# Minibinder substitutions against a Corynebacterium MarR family protein

The target is a MarR family protein from Corynebacterium.

Target sequence: MSIRAVAWVSDEVDDISPTERAVLYFLADKARDHSGTQQAWPSTVFMADRLGMNRSTVQRSIKKLRDSGLIVRGDQSLVARRGGGRRPVVWALNVPSKPQGE

Starting binder sequence: MSRRERLRREIADLRGERIRSALGVEVVGRSVRAAPRAGRQSEGEIRADRAMLARYARATPRRAREIEREIRRLRRELA

This is the structural model for those sequences.
Amino acid sequence: MSIRAVAWVSDEVDDISPTERAVLYFLADKARDHSGTQQAWPSTVFMADRLGMNRSTVQRSIKKLRDSGLIVRGDQSLVARRGGGRRPVVWALNVPSKPQGE
Amino acid sequence: MSRRERLRREIADLRGERIRSALGVEVVGRSVRAAPRAGRQSEGEIRADRAMLARYARATPRRAREIEREIRRLRRELA
Repeated sequence: MSIRAVAWVSDEVDDISPTERAVLYFLADKARDHSGTQQAWPSTVFMADRLGMNRSTVQRSIKKLRDSGLIVRGDQSLVARRGGGRRPVVWALNVPSKPQGE
Repeated sequence: MSRRERLRREIADLRGERIRSALGVEVVGRSVRAAPRAGRQSEGEIRADRAMLARYARATPRRAREIEREIRRLRRELA
């Protein structure tokens, strides 16, 4: 968990829908620091279950967050390959280095 | 790190997750209440956001109960 990333989603991110904010908050809560960047890789199925959403809603929200520049693809090597399944996508959160003031 | 220390850290992490999950519902709730006032939403979008919040709020207690059960299990392993 990154305290700065959670605070950023809560207090500084504007112009996203409540659904998109729920997804972004979930990513921020799961994010860990890797090489100076907050990165998380929860699967869309996992997010859907925890957020009470269907998977397509999670996928659309992720696309919108990426299109808005709030997240980008992170270091995909952070996820070890597992037999019988696809690896989840690694997302990097574009958290500002300093809090954005009022 | 010893097995006992690992179990204590896992318990602390689960307690943190429970707290932050509840805060997430509050954060999103503020967003749901604010969005109609910004003039960005139709009536259908407002209803959809409220329905989403209700589902999210219901899913969070289920995870909290799972966390509580796991903490109890880990505490027994520390005994």

None of these binders has been made or tested, and all structures and binding effects are computed predictions.

## Contacts around target Asp29, Pro18 and Ala22

The first variant models arginine 20 to tryptophan, which appears to impair binding severely. Arg20, in the binder's first helix, forms a salt bridge with target Asp29, hydrogen bonds to the backbone of target Tyr25 and rests against target Met1. With tryptophan there, the binder cannot be placed reliably. A neutral ring cannot pair with a carboxylate as arginine does, which probably contributes to the loss.

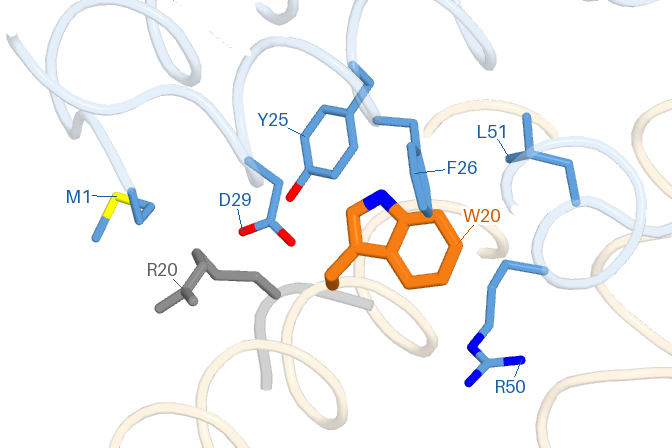
Arginine 20 to tryptophan laid onto the earlier pose, with the old side chain gray, the new one orange, and target residues including Met1, Tyr25 and Asp29 blue. Here and below, any dashes link polar atoms that lie close in one sampled model; only those that persist from model to model count as bonds in the text.

Valine 32 to serine with arginine 55 to lysine may render the binder far less potent than the starting design. Binder Val32 lies against target Pro18, while Arg55, in the second helix, hydrogen bonds to the backbone of target Gly52. No dependable complex emerges for the variant. Serine offers less nonpolar surface, and lysine keeps the charge but changes the hydrogen bonding geometry, so either could be responsible.

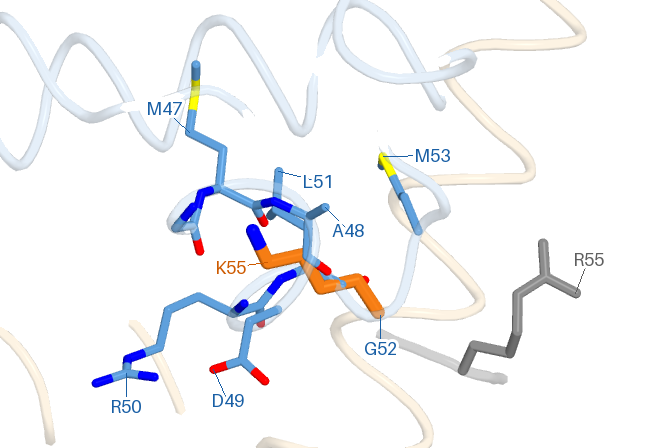
Arginine 55 to lysine laid onto the earlier pose, near target Leu51, Gly52 and Met53.

If arginine 20 is changed to leucine, predicted binding drops sharply. Leucine could mimic the nonpolar stem of Arg20, but it cannot form the salt bridge to target Asp29 or the hydrogen bond to target Tyr25, and the binder's position becomes uncertain. Together with the tryptophan result, this suggests that hydrophobic bulk cannot replace the charged tip.

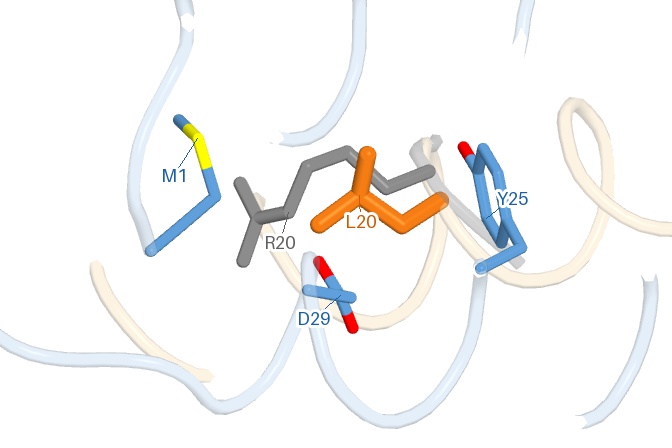
Arginine 20 to leucine laid onto the earlier pose, with target Met1, Tyr25 and Asp29.

Modeled together, glycine 24 to isoleucine, serine 31 to leucine and aspartate 49 to asparagine appear to weaken binding. Originally, binder Gly24 grazes target Tyr25, and binder Ser31 and Asp49 lie against target Pro18. The variant sits differently: Ile24 meets target Ala22 and Tyr25, Leu31 moves to target Val6 and Ala7, and Asn49 just reaches target Asp11. The added bulk may push the binder into a less favorable arrangement, though no single substitution can be blamed.

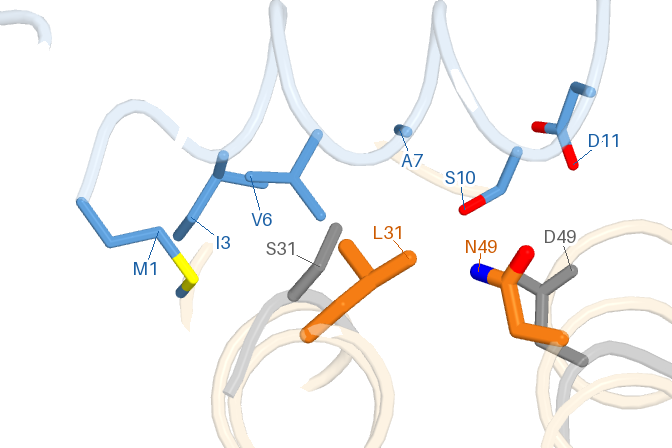
Serine 31 to leucine and aspartate 49 to asparagine, with the old binder laid onto the new pose near target Val6, Ala7 and Asp11.

Tyrosine 56 to methionine may make the starting design a much weaker binder. Tyr56 projects from the second helix onto target Ala22 and Leu51, and the variant has no well-defined placement. Methionine is also suited to nonpolar neighbors, so the contacts alone do not explain the size of the loss. This particular design may rely on the broad, rigid ring to stay seated.

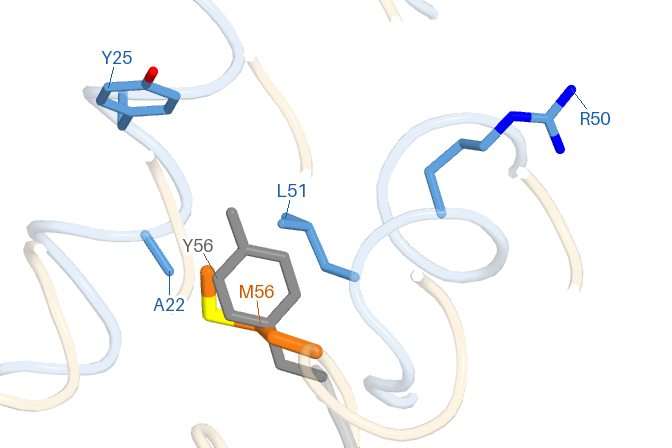
Tyrosine 56 to methionine laid onto the earlier pose, with target Ala22, Tyr25, Arg50 and Leu51.

If glutamate 17 to tryptophan and valine 28 to tyrosine are applied, binding is expected to fall steeply. Binder Glu17 forms a salt bridge with target Lys30, and binder Val28 fits against target Pro18 and Ala22. The variant finds no convincing fit, perhaps because the charge pair is gone or because tyrosine crowds a space suited to valine. The starting design remains the best design so far.

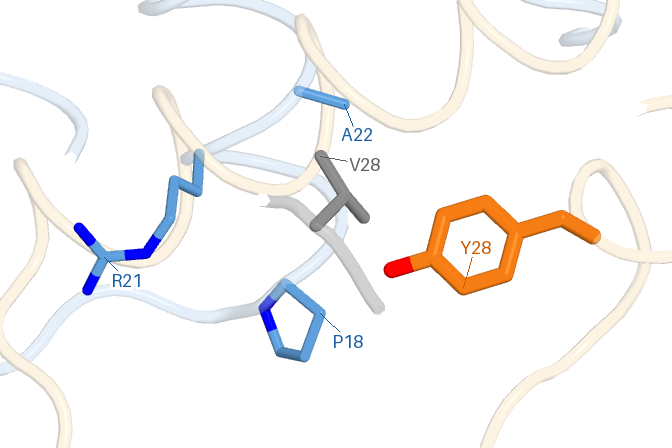
Valine 28 to tyrosine laid onto the earlier pose, with target Pro18, Arg21 and Ala22.

## Along the binder's first helix

The substitution modeled here is proline 36 to glutamate, and it appears to enhance binding. Neither residue keeps a lasting contact with the target. Nearby, binder Ala35 comes to rest on target Pro18, while binder Glu66 loses its salt bridge with target Arg50. Proline lacks the backbone amide hydrogen that a helix uses, so replacing it may steady the first helix. Glu36 is carried forward.

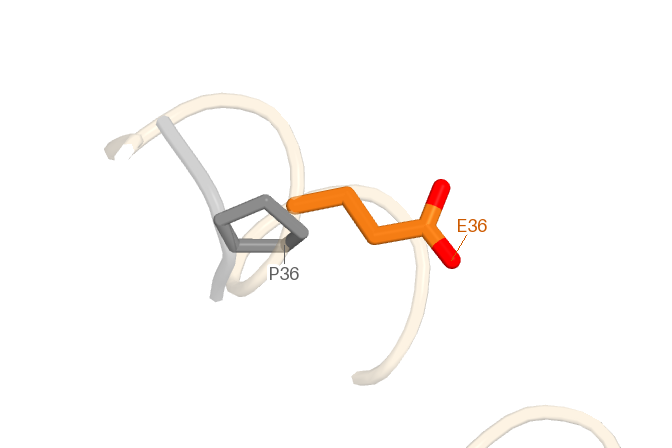
Proline 36 to glutamate, with no target residue close enough to be drawn.

Glutamate 17 to tyrosine, serine 31 to glutamine and valine 32 to isoleucine may leave the binder far less potent than the best design so far. In that design, binder Glu17 pairs with target Lys30, binder Ser31 and Val32 touch target Pro18, and Ser31 also hydrogen bonds to target Arg21. The variant cannot be positioned with any certainty. Crowding around the proline is a plausible cause, as is the lost charge.

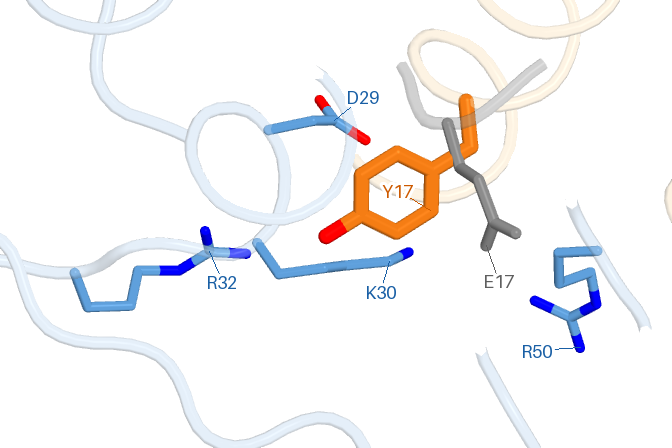
Glutamate 17 to tyrosine laid onto the earlier pose, with target Asp29, Lys30, Arg32 and Arg50.

If valine 28 to methionine, valine 32 to alanine and tyrosine 56 to glutamine are combined, computed binding goes far down. The original residues cover target Ala22, Pro18 and Leu51, respectively, and no trustworthy arrangement is found without them. One side chain lengthens, one shrinks and one becomes more polar, which probably disrupts the nonpolar fit, although their effects cannot be separated.

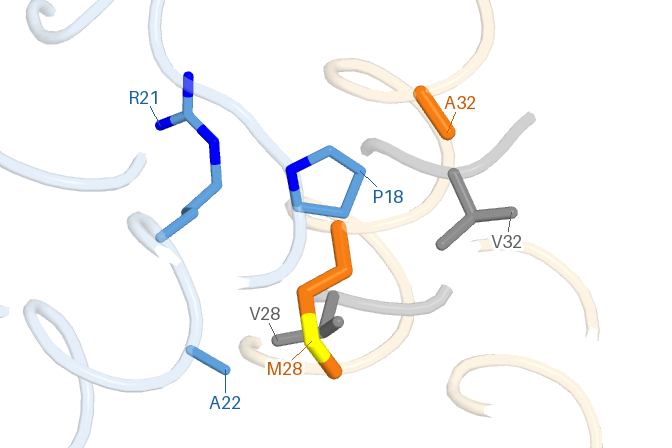
Valine 28 to methionine and valine 32 to alanine, with target Pro18, Arg21 and Ala22.

This variant models arginine 20 to asparagine with aspartate 49 to leucine, and binding appears greatly impaired. Binder Arg20 engages target Met1, Tyr25 and Asp29, and binder Asp49 touches target Pro18; the variant's placement is unresolved. Asparagine is polar but short and neutral, so the result fits a need for arginine's reach and charge. Leu49 may also contribute.

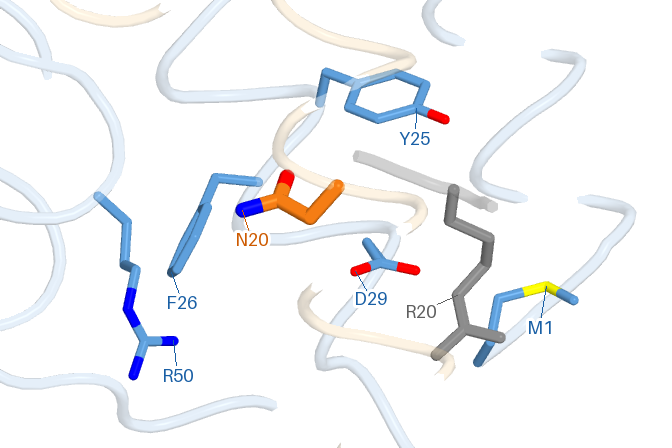
Arginine 20 to asparagine laid onto the earlier pose, near target Met1, Tyr25 and Asp29.

Arginine 18 to lysine, glutamate 26 to leucine and valine 27 to leucine may render the binder more potent. Binder positions 18 and 26 have no persistent target contact before or after, and Leu27 touches target Ser10, Arg21 and Tyr25 just as Val27 does. The contacts therefore do not explain the gain, though leucine's preference for helices could play a part. All three substitutions join Glu36 in the best design so far.

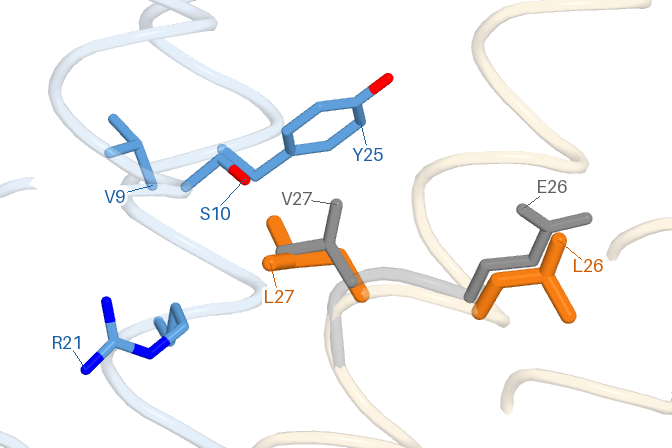
Valine 27 to leucine and glutamate 26 to leucine, with target Val9, Ser10, Arg21 and Tyr25.

## Target Tyr25 and the binder's second helix

If glycine 24 to asparagine and arginine 62 to aspartate are applied, binding is predicted to drop heavily. Binder Asn24 presses on target Tyr25, which glycine only brushes, but binder Arg20 loses its hydrogen bond to that residue's backbone, and binder Leu27 leaves target Ser10 and Arg21. Binder Arg62 holds target Asp49 through a salt bridge and a backbone hydrogen bond, neither of which Asp62 keeps. Crowding at position 24 and charge repulsion at position 62 are both reasonable explanations.

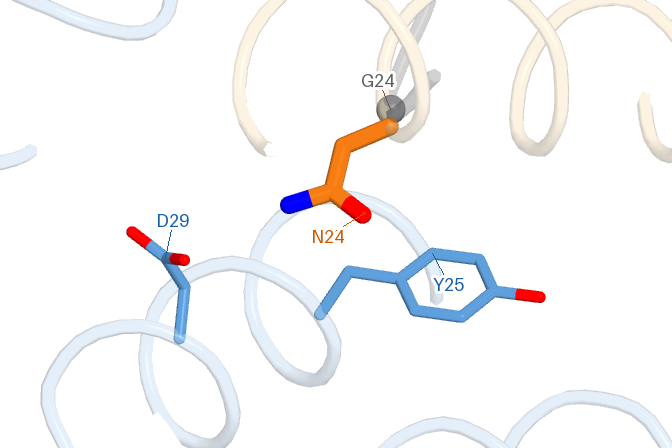
Glycine 24 to asparagine, with target Tyr25 and Asp29.

Modeled alone, glutamate 43 to arginine appears to leave binding essentially unaffected. This second-helix position has no regular target partner with either charge. Elsewhere, binder Glu17 loses its salt bridge to target Lys30, and binder Ala35 and Arg55 lose their packing against target Pro18 and Gly52, respectively, suggesting that these interactions are dispensable. The substitution is not kept.

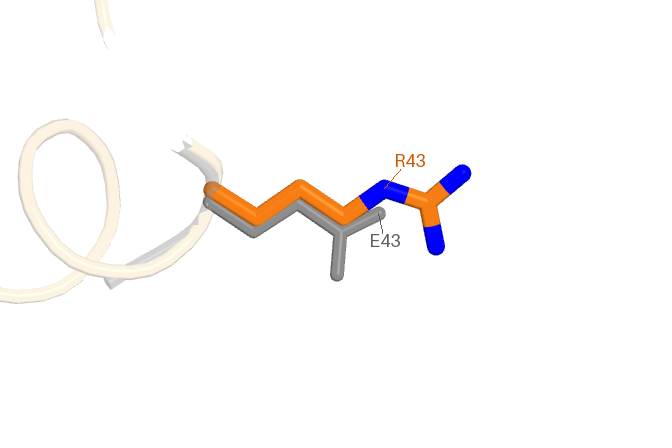
Glutamate 43 to arginine, with no target residue near enough to be shown.

Leucine 23 to valine with arginine 55 to phenylalanine may make the binder much less potent. Binder Leu23 only skims target Tyr25, whereas binder Arg55 hydrogen bonds to the backbone of target Gly52, which a phenylalanine side chain cannot do. The variant yields no reliable complex. Both variants that replace Arg55 fare badly, hinting that its bond matters, but each carries another substitution.

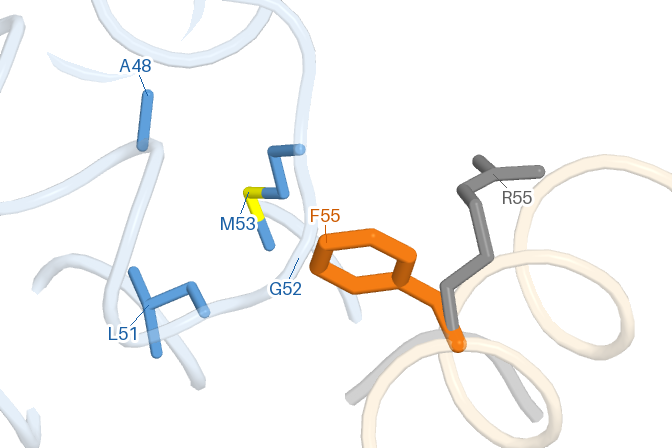
Arginine 55 to phenylalanine laid onto the earlier pose, with target Ala48, Leu51, Gly52 and Met53.

If leucine 27 to valine and proline 61 to alanine are applied, predicted binding goes up. The restored Val27 keeps target Ser10 but gives up target Arg21 and Tyr25, and binder position 61 has no lasting contact either way. Binder Tyr56 regains target Ala22, while binder Glu17 and Ala35 part from target Lys30 and Pro18, respectively. Removing a proline may regularize the second helix, although this variant does not isolate that effect. Both substitutions are carried forward.

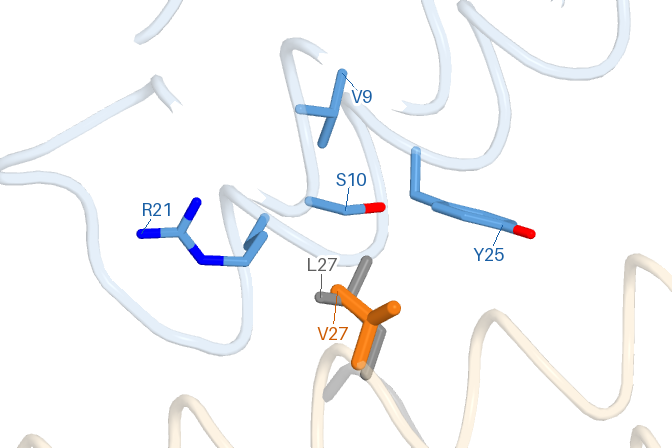
Leucine 27 to valine, with target Val9, Ser10, Arg21 and Tyr25.

## Contacts around target Met53, Leu51 and Ser10

What is modeled next is methionine 52 to tyrosine, and binding appears about the same. Binder Met52 lies against target Pro18, Thr19 and Met53. Tyrosine keeps these partners, adds target Ala22 and hydrogen bonds to the backbone of target Leu51. Binder Leu23 and Val27 also gain contact with target Tyr25, while binder Ser31 leaves target Pro18. The broader contact brings no clear predicted benefit, and Met52 stays.

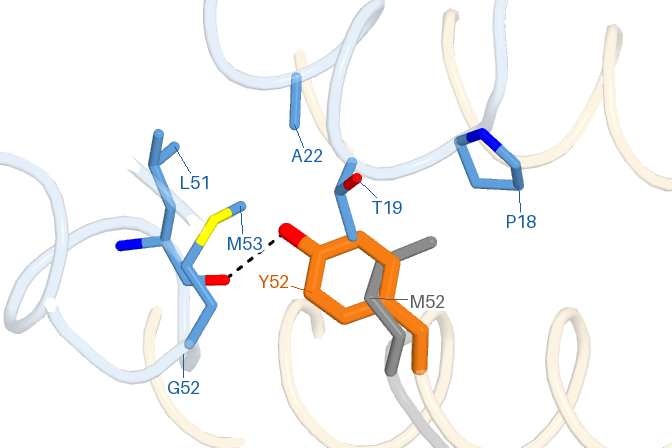
Methionine 52 to tyrosine, near target Pro18, Thr19, Ala22, Leu51 and Met53.

Methionine 52 to serine with arginine 62 to phenylalanine may leave the binder about as potent as the best design so far. Binder Ser52 makes only glancing contact with target Pro18 and Thr19, and Phe62 loses the bonds to target Asp49. Meanwhile, binder Val28 gains target Arg21 and binder Arg30 hydrogen bonds to target Ser10, which may compensate. Neither original residue seems essential here, and neither substitution is kept.

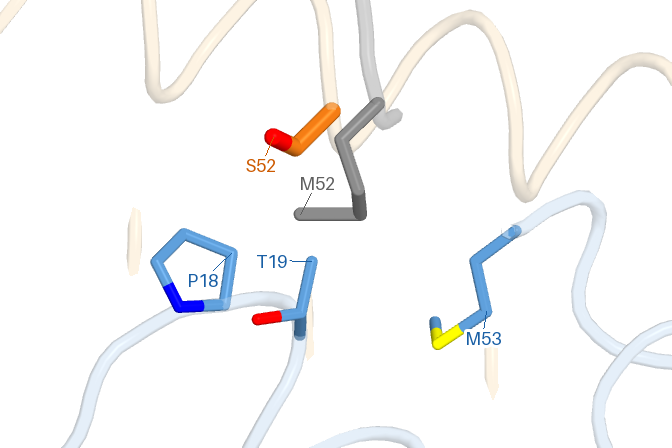
Methionine 52 to serine, with target Pro18, Thr19 and Met53.

If valine 27 to isoleucine and tyrosine 56 to methionine are applied, binding is expected to stay roughly flat. Binder Ile27 keeps target Ser10 and adds Tyr25, binder Met56 covers target Ala22 and Leu51 as tyrosine does, and binder Arg30 gains a hydrogen bond to target Ser10. Met56 is very costly in the starting design, so its tolerance here presumably comes from the accumulated substitutions or from Ile27. The variant is not adopted.

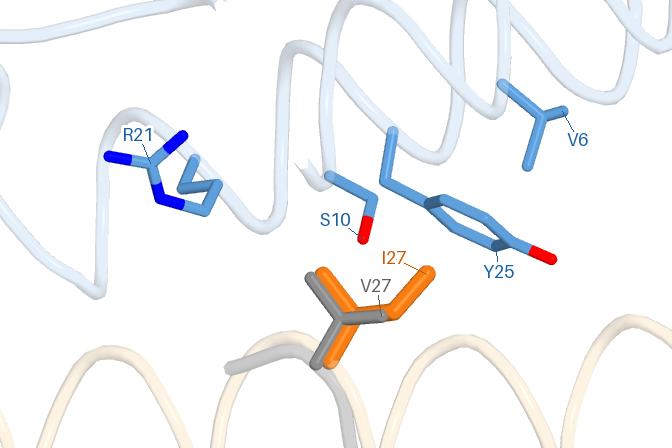
Valine 27 to isoleucine, with target Val6, Ser10, Arg21 and Tyr25.

## The whole interface

The best design overall carries arginine 18 to lysine, glutamate 26 to leucine, proline 36 to glutamate and proline 61 to alanine, with position 27 back at valine. It is predicted to bind far better than the starting design, and its interface is modeled with confidence, yet none of the changed residues makes steady contact with the target.

Final binder sequence: MSRRERLRREIADLRGEKIRSALGVLVVGRSVRAAERAGRQSEGEIRADRAMLARYARATARRAREIEREIRRLRRELA

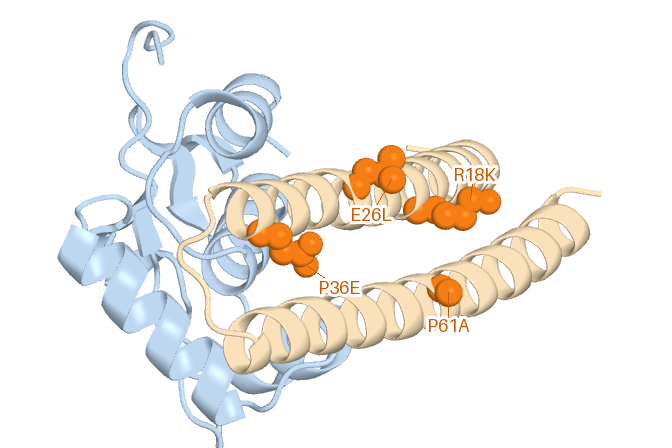
The final complex, with the target pale blue, the binder pale orange and the side chains that differ from the start shown as orange spheres.

The predictions favor a binder with arginine at position 20, where it reaches target Asp29 and the backbone of target Tyr25. They also favor compact binder residues facing target Pro18, Ala22 and Tyr25, namely Gly24, Val28, Ser31 and Val32, and keeping binder Arg55, although the evidence for these comes from combined substitutions. Binder Glu17, which pairs with target Arg50 in the final complex, and binder Asp49, beside target Pro18, are worth retaining with the same caveat.

Binder position 56 suits a large side chain with nonpolar surface for target Ala22 and Leu51, with tyrosine safer than methionine. Position 27 accommodates valine, leucine or isoleucine near target Ser10, and position 52 is permissive. Binder Arg62 complements target Asp49 but appears replaceable, although an acidic residue there is suspect.

The predictions argue against replacing Arg20, enlarging the compact residues of the first helix, or adding contacts for their own sake. They favor preserving the binding face while adjusting the helices that support it, including replacing their prolines.